Researcher: The target is a Roadblock/LAMTOR2 domain-containing protein from Bacteria, with this sequence: MTDLNALLKLKGVFAAGTFSDDGKLTGYAGDLTEDAAAMAAAMCAANMHMARMQTDGFTAMSGESGWTPATGFSLAGPKFAVCVMGNTGVFARVGEASFNQIFKAMPAAK
The starting binder, a 77-residue minibinder, is: MDEDFRRIRYIERAPEDDDDLSDEEIEEARKELAELVREAIRNGDDIRLRRVSPGLRGLFIREFFKSSEVEVEIIVG
Structures and rankings here are all computed; they express predicted interface quality, and no experiment stands behind them. Does the Ser53Gly mutant, changed in the binder's second helix, outperform the reference at binding?

Modeller: No, the two are predicted to perform alike, so the starting design stays the reference. Ser53 only grazes the target's Ala46 and Met50, and Gly53 still grazes Met50. Neighbouring Leu49 and Pro54 pick up Met50 while Arg50 lets go of it. Little was at stake in so small a side chain, which probably explains the tie.

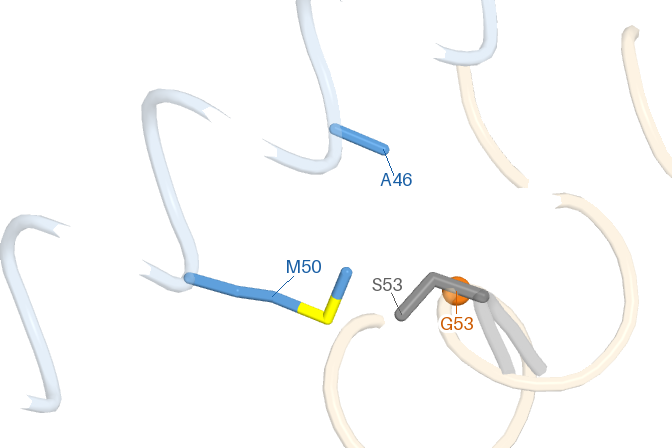
Ser53Gly close-up, with the old side chain in gray, the new one in orange and target residues Ala46 and Met50 in blue. Dashes in these pictures mark polar contacts in a single prediction; some don't hold up in repeat predictions, and the text doesn't count them.

Researcher: What's the likely effect of Glu71Leu/Gly77Met, one substitution in the second strand and one in the tail after it?

Modeller: Likely no real change in binding, and the reference stands. Residue 71 pairs backbone to backbone with the target's Ala76, and Leu71 keeps that pairing, presumably because it doesn't depend on the side chain. Gly77 loses its backbone pairing with Pro69, but Met77 packs against Thr71 and Met85 instead. The two changes came together, so their separate effects are unknown.

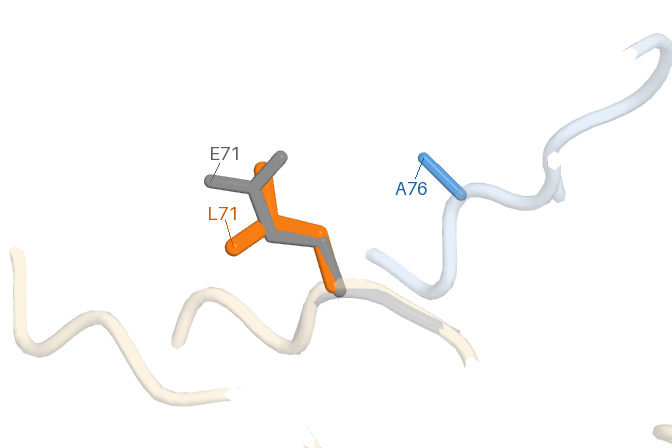
Glu71Leu close-up, with target residue Ala76.

Researcher: Might the Phe65Leu mutant, altered near the end of the second helix, be expected to bind the target more poorly?

Modeller: No; it is predicted to bind better, and it becomes the reference. Phe65 packs on the target's Leu75, Gly77, Phe80 and Ala81. Leu65 keeps all of these but Gly77, while the binder's Phe60 gains Leu75 and Phe64 gains Ala36 and Met39. A smaller greasy side chain may suit this patch better and let its neighbours settle closer.

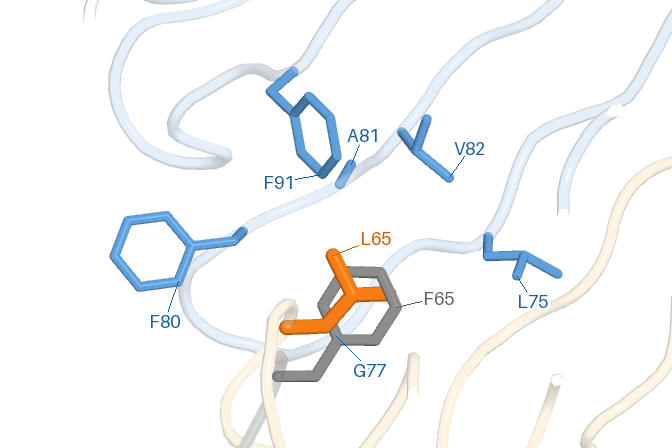
Phe65Leu close-up, with target residues including Leu75, Gly77, Phe80 and Ala81.

Researcher: What consequence does Met1Ser, at the very start of the chain, have for the binding of the binder to the target?

Modeller: Predicted binding becomes stronger, and the Ser1 mutant is the new reference. Yet neither Met1 nor Ser1 holds a steady contact with the target, so the contacts don't account for the gain.

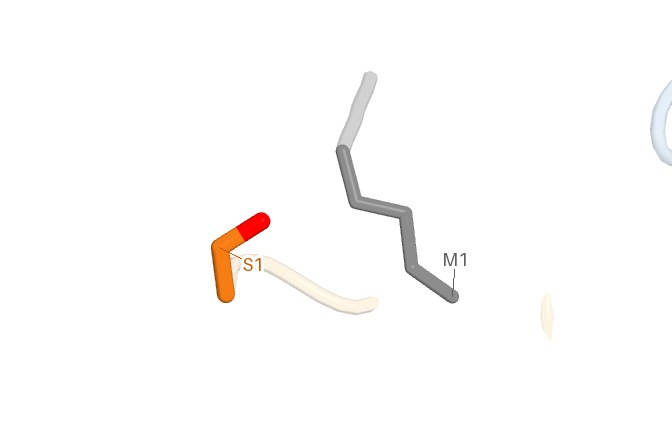
Met1Ser close-up, the old binder laid onto the new pose; no target residue lies close enough to be drawn.

Researcher: Is the Ala29Arg/Ile41Leu mutant, with both substitutions in the first helix, a poorer binder of the target than the reference?

Modeller: No, it is predicted to be a better binder, and it is carried forward. Residue 29 touches nothing on the target before or after. Leu41 packs on the same residues as Ile41 did: Asp22, Ala45, Ala46 and His49. Elsewhere, the binder's Asp46 gains a hydrogen bond to His49, and Arg7 gains one to Asn100. Those added polar contacts may contribute, but the pair can't be split into separate credits.

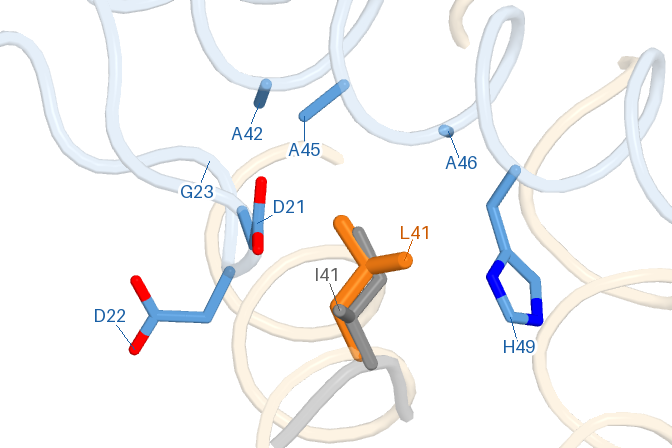
Ile41Leu close-up, with target residues including Asp22, Ala45, Ala46 and His49.

Researcher: Does the Arg51Ile/Pro54Thr mutant, changed at two positions in the second helix, outperform the reference at binding?

Modeller: No, it is predicted to underperform by a wide margin, and it is dropped. Neither original residue has a steady contact. Ile51 actually gains packing on the target's Phe58 and Trp67, and Thr54 gains nothing. The binder's Phe60 loses Met39, which seems a small loss for so large a drop. The contacts leave the result largely unexplained, and this mutant alone can't say which substitution is to blame.

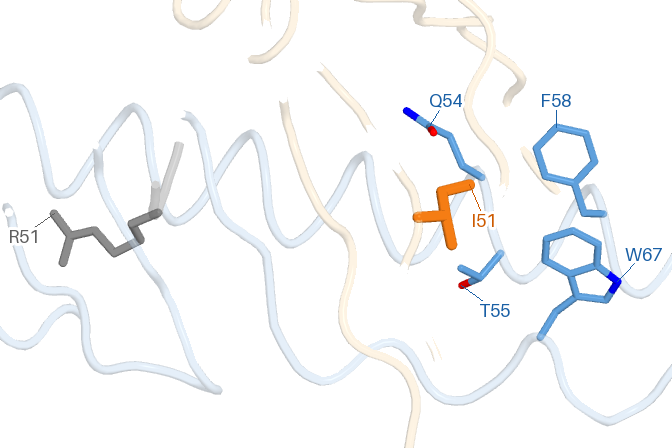
Arg51Ile close-up, the old binder laid onto the new pose, with target residues Gln54, Thr55, Phe58 and Trp67.

Researcher: What's the likely effect of Glu3Asp/Arg6Lys, two charge-preserving substitutions in the N-terminal loop?

Modeller: Likely no real change, so the reference stays. Residue 3 has no steady contact either way. Arg6 forms a salt bridge with the target's Glu64 and packs on Trp67, and Lys6 gives up both. That the prediction holds level suggests these contacts at the rim add little.

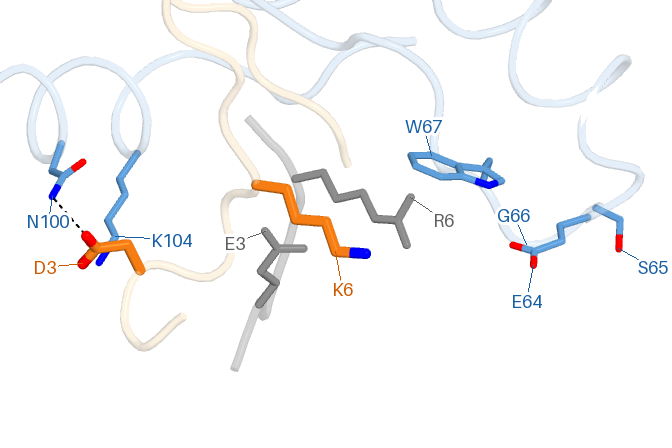
Glu3Asp/Arg6Lys close-up, with target residues including Glu64, Trp67 and Asn100.

Researcher: Might the Val70Ala/Glu71Asp mutant, trimmed at two neighbouring positions in the second strand, be expected to bind the target more poorly?

Modeller: Yes, much poorer binding is expected, and the reference is kept. Val70 packs on the target's Leu75 and Ala76, and Glu71 pairs through its backbone with Ala76. With both shortened, the model no longer places the binder reliably, so there are no new contacts to read. Ala70 offers less greasy surface, which may be part of the trouble, but the two substitutions aren't separated.

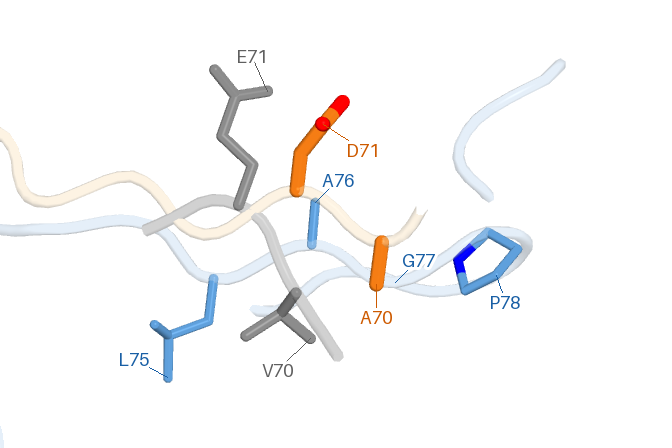
Val70Ala/Glu71Asp close-up, with target residues Leu75, Ala76, Gly77 and Pro78.

Researcher: What consequence does Asp2Ile, in the N-terminal loop, have for the binding of the binder to the target?

Modeller: None; predicted binding is unchanged, and the reference stands. Asp2 has no steady contact, whereas Ile2 packs on the target's Asn100 and Phe103. A greasy side chain suits Phe103, but this extra packing alone doesn't shift the ranking.

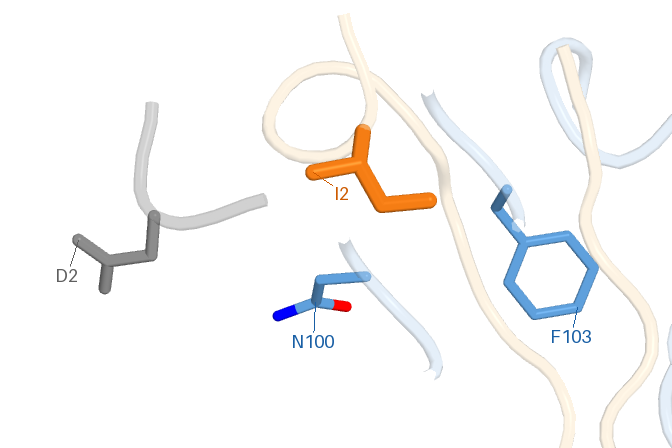
Asp2Ile close-up, the old binder laid onto the new pose, with target residues Asn100 and Phe103.

Researcher: Is the Val76Leu mutant, changed at the end of the second strand, a poorer binder of the target than the reference?

Modeller: No, it is predicted to be an equivalent binder, and the reference stays. Val76 packs on Trp67 and Thr68. Leu76 keeps Trp67, loses Thr68, and reaches Thr55 and Ala70. One greasy side chain stands in for another, which probably explains the tie.

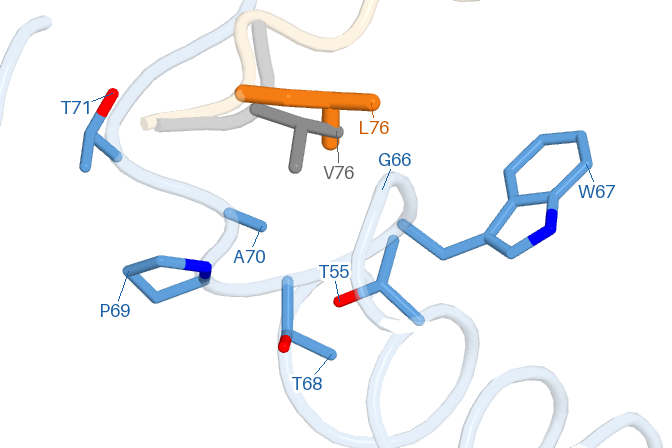
Val76Leu close-up, with target residues including Thr55, Trp67, Thr68 and Ala70.

Researcher: Does the Arg38Trp mutant, with a large aromatic in the first helix, outperform the reference at binding?

Modeller: No, it is predicted to underperform badly, and it is set aside. The side chain of Arg38 hydrogen-bonds to the backbone of the target's Gly23 and Ala38, and it packs on Gly23 and Ala42. With Trp38 the model finds no dependable placement for the binder. Trp is bulky and can't replace Arg's charge or its several hydrogen bonds, a likely reason for the drop.

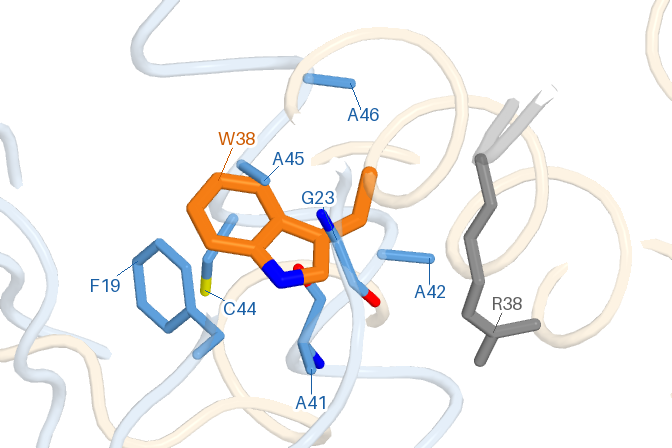
Arg38Trp close-up, the mutant laid onto the earlier design's pose, with target residues including Gly23, Ala42 and Ala45.

Researcher: What's the likely effect of Gly77Trp, at the binder's last residue?

Modeller: Likely a large loss in binding, so the reference remains. Gly77 pairs backbone to backbone with the target's Pro69, and with Trp77 the predicted pose becomes unreliable. Losing that pairing can't be the whole story, since Met77 also lacked it and, alongside Leu71, ranked level. The greater bulk of Trp is a plausible culprit.

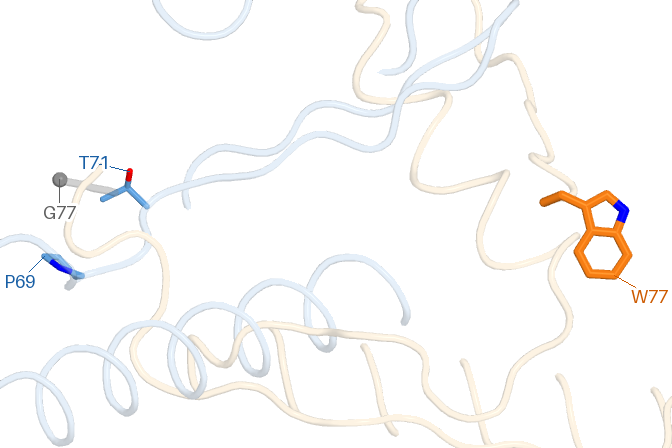
Gly77Trp close-up, the mutant laid onto the earlier design's pose, with target residues Pro69 and Thr71.

Researcher: Might the Arg50Val mutant, which swaps a charged residue for a greasy one in the second helix, be expected to bind the target more poorly?

Modeller: No; binding should be similar, and the reference is unchanged. Arg50 packs on the target's Met50, and so does Val50. Since Met50 is itself greasy, the charge is probably not needed here.

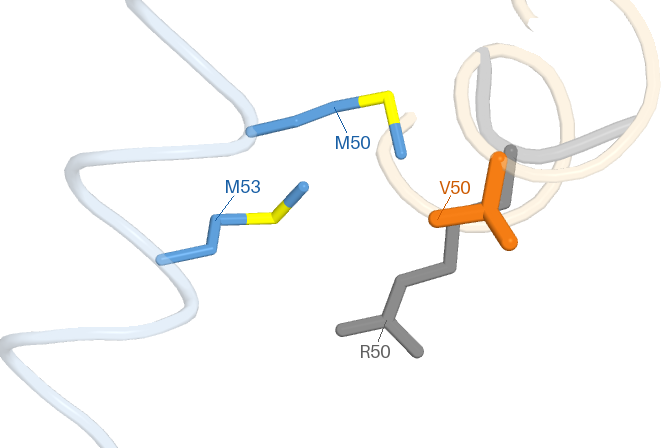
Arg50Val close-up, with target residues Met50 and Met53.

Researcher: What consequence does Phe64Ala/Ile74Phe, one substitution in the second helix and one in the second strand, have for the binding of the binder to the target?

Modeller: Predicted binding becomes much weaker, and the mutant is rejected. Phe64 packs on the target's Ala36 and Met39, while Ala64 reaches nothing steadily. Ile74 packs on Ala51, while Phe74 packs on Phe73 instead. The whole pose shifts, and the binder's Ile8 loses Trp67. Lost greasy surface at 64 may matter, but the new bulk at 74 could equally be responsible.

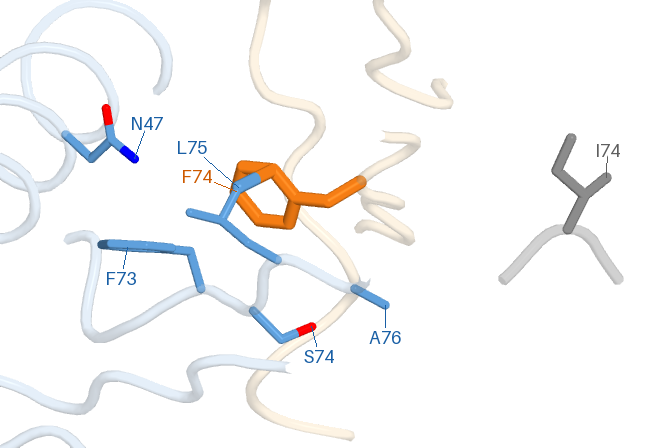
Ile74Phe close-up, the old binder laid onto the new pose, with target residues including Phe73, Ser74 and Leu75.

Researcher: Is the Asp2Ile/Glu71Asn/Glu73Tyr/Val76Leu mutant, changed in the N-terminal loop and along the second strand, a poorer binder of the target than the reference?

Modeller: No, it is predicted to be a better binder, and it becomes the reference. Ile2 packs on the target's Phe99 and Phe103, and Leu76 keeps Trp67. Asn71 and Tyr73 retain their backbone pairing with Ala76 and Ser74, and Tyr73 also packs on Ser74. The binder's Ser1 and Asp4 gain bonds to Asn100, while Arg7 loses its own. Asp2Ile and Val76Leu each ranked level alone, so the gain may come from the other two substitutions or from the combination.

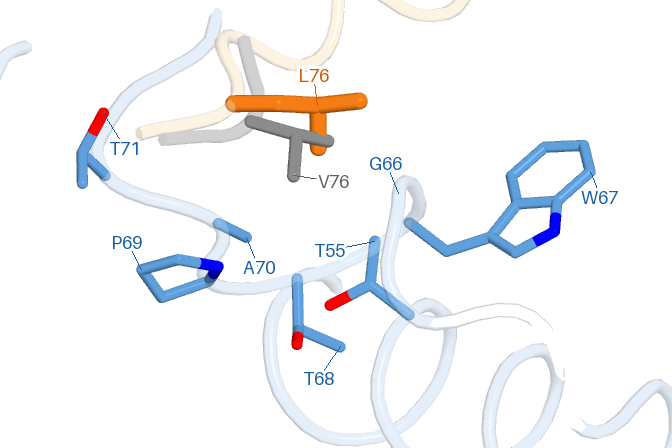
Val76Leu close-up from the four-substitution mutant, with target residues including Thr55, Trp67 and Ala70.

Researcher: Does the Pro54Thr mutant, now tested by itself in the second helix, outperform the reference at binding?

Modeller: No, they are predicted to perform alike, and the reference stays. Neither Pro54 nor Thr54 has a steady contact, which fits the tie. It also shifts suspicion for the earlier failed pair towards Arg51Ile, though the reference has changed since then.

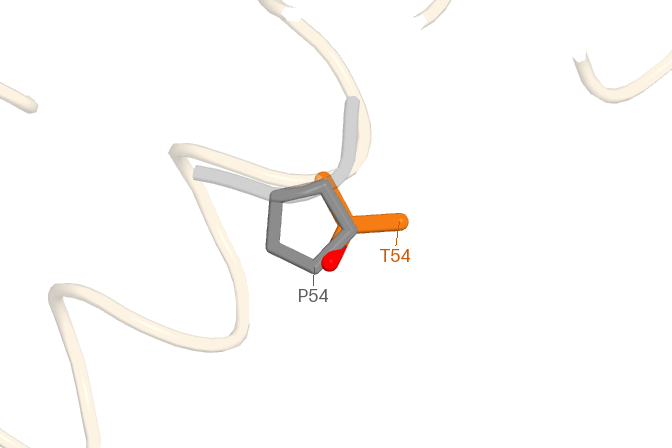
Pro54Thr close-up; no target residue lies close enough to be drawn.

Researcher: What's the likely effect of Arg7Tyr/Arg30Met/Gly58Asn/Ser67Ala, spread over the first strand, both helices and a loop?

Modeller: Likely a gain in binding, and this mutant becomes the reference. Met30 packs on the target's Met39 just as Arg30 did, a natural greasy match. Residues 7 and 58 have no steady contact before or after, and residue 67 only grazes Gly77 and Pro78 either way. Nearby, the binder's Lys31 gains Asp35 and Met39, and Ala34 gains Met39, while Leu56 and Phe60 lose it. Removing a positive charge beside Lys31 may help it settle, but the four substitutions share the credit.

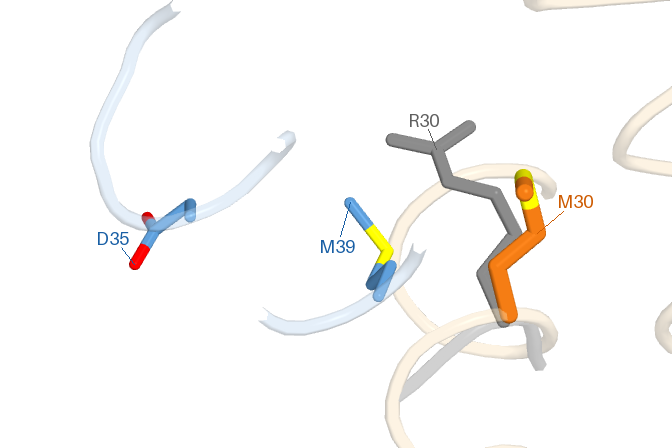
Arg30Met close-up, with target residues Asp35 and Met39.

Researcher: Which design is the overall best, and how does it compare with the start?

Modeller: That last mutant is the best, predicted to rank far above the starting design, with a confident modelled interface. Its sequence is: SIEDFRYIRYIERAPEDDDDLSDEEIEERMKELAELVREALRNGDDIRLRRVSPGLRNLFIREFLKASEVNVYIILG

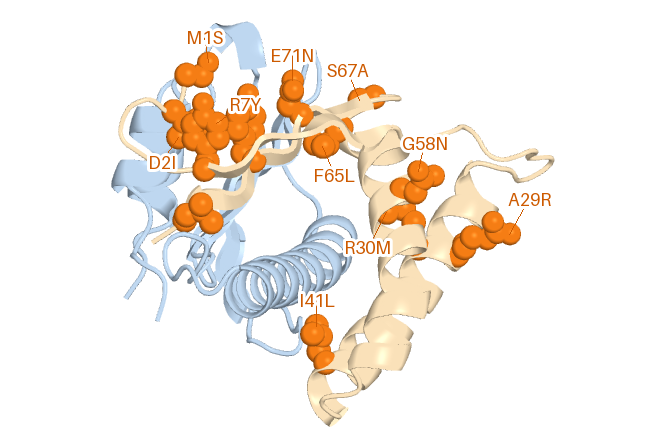
The whole final complex, target in pale blue and binder in pale orange, with side chains that differ from the start shown as orange spheres.

Researcher: So what does this target want from a binder?

Modeller: The predictions favor a greasy core from the second helix, with Leu56, Phe60, Phe64 and Leu65 covering the target's Met43, Leu75, Phe80 and Phe91. At 65, Leu is preferred to Phe. In the first helix, Leu41 sits among Ala45, Ala46 and His49, Met30 meets Met39, and Lys31 pairs with Asp35. Arg38 looks worth keeping for its bonds to the target's backbone; Trp there is predicted to fail.

The second strand mostly needs its backbone pairing, so position 71 accepts Leu or Asn, at least in company. Val70 and Ile74 are best left alone, though their failures came in pairs. At the N-terminus, a greasy residue 2 is tolerated and Asp4 can engage Asn100 and Lys104. Avoid Trp at 77, and be wary of Ile at 51, where added greasy contact went with a much worse prediction. Finally, contacts aren't everything: Met1Ser is predicted to help without touching the target at all.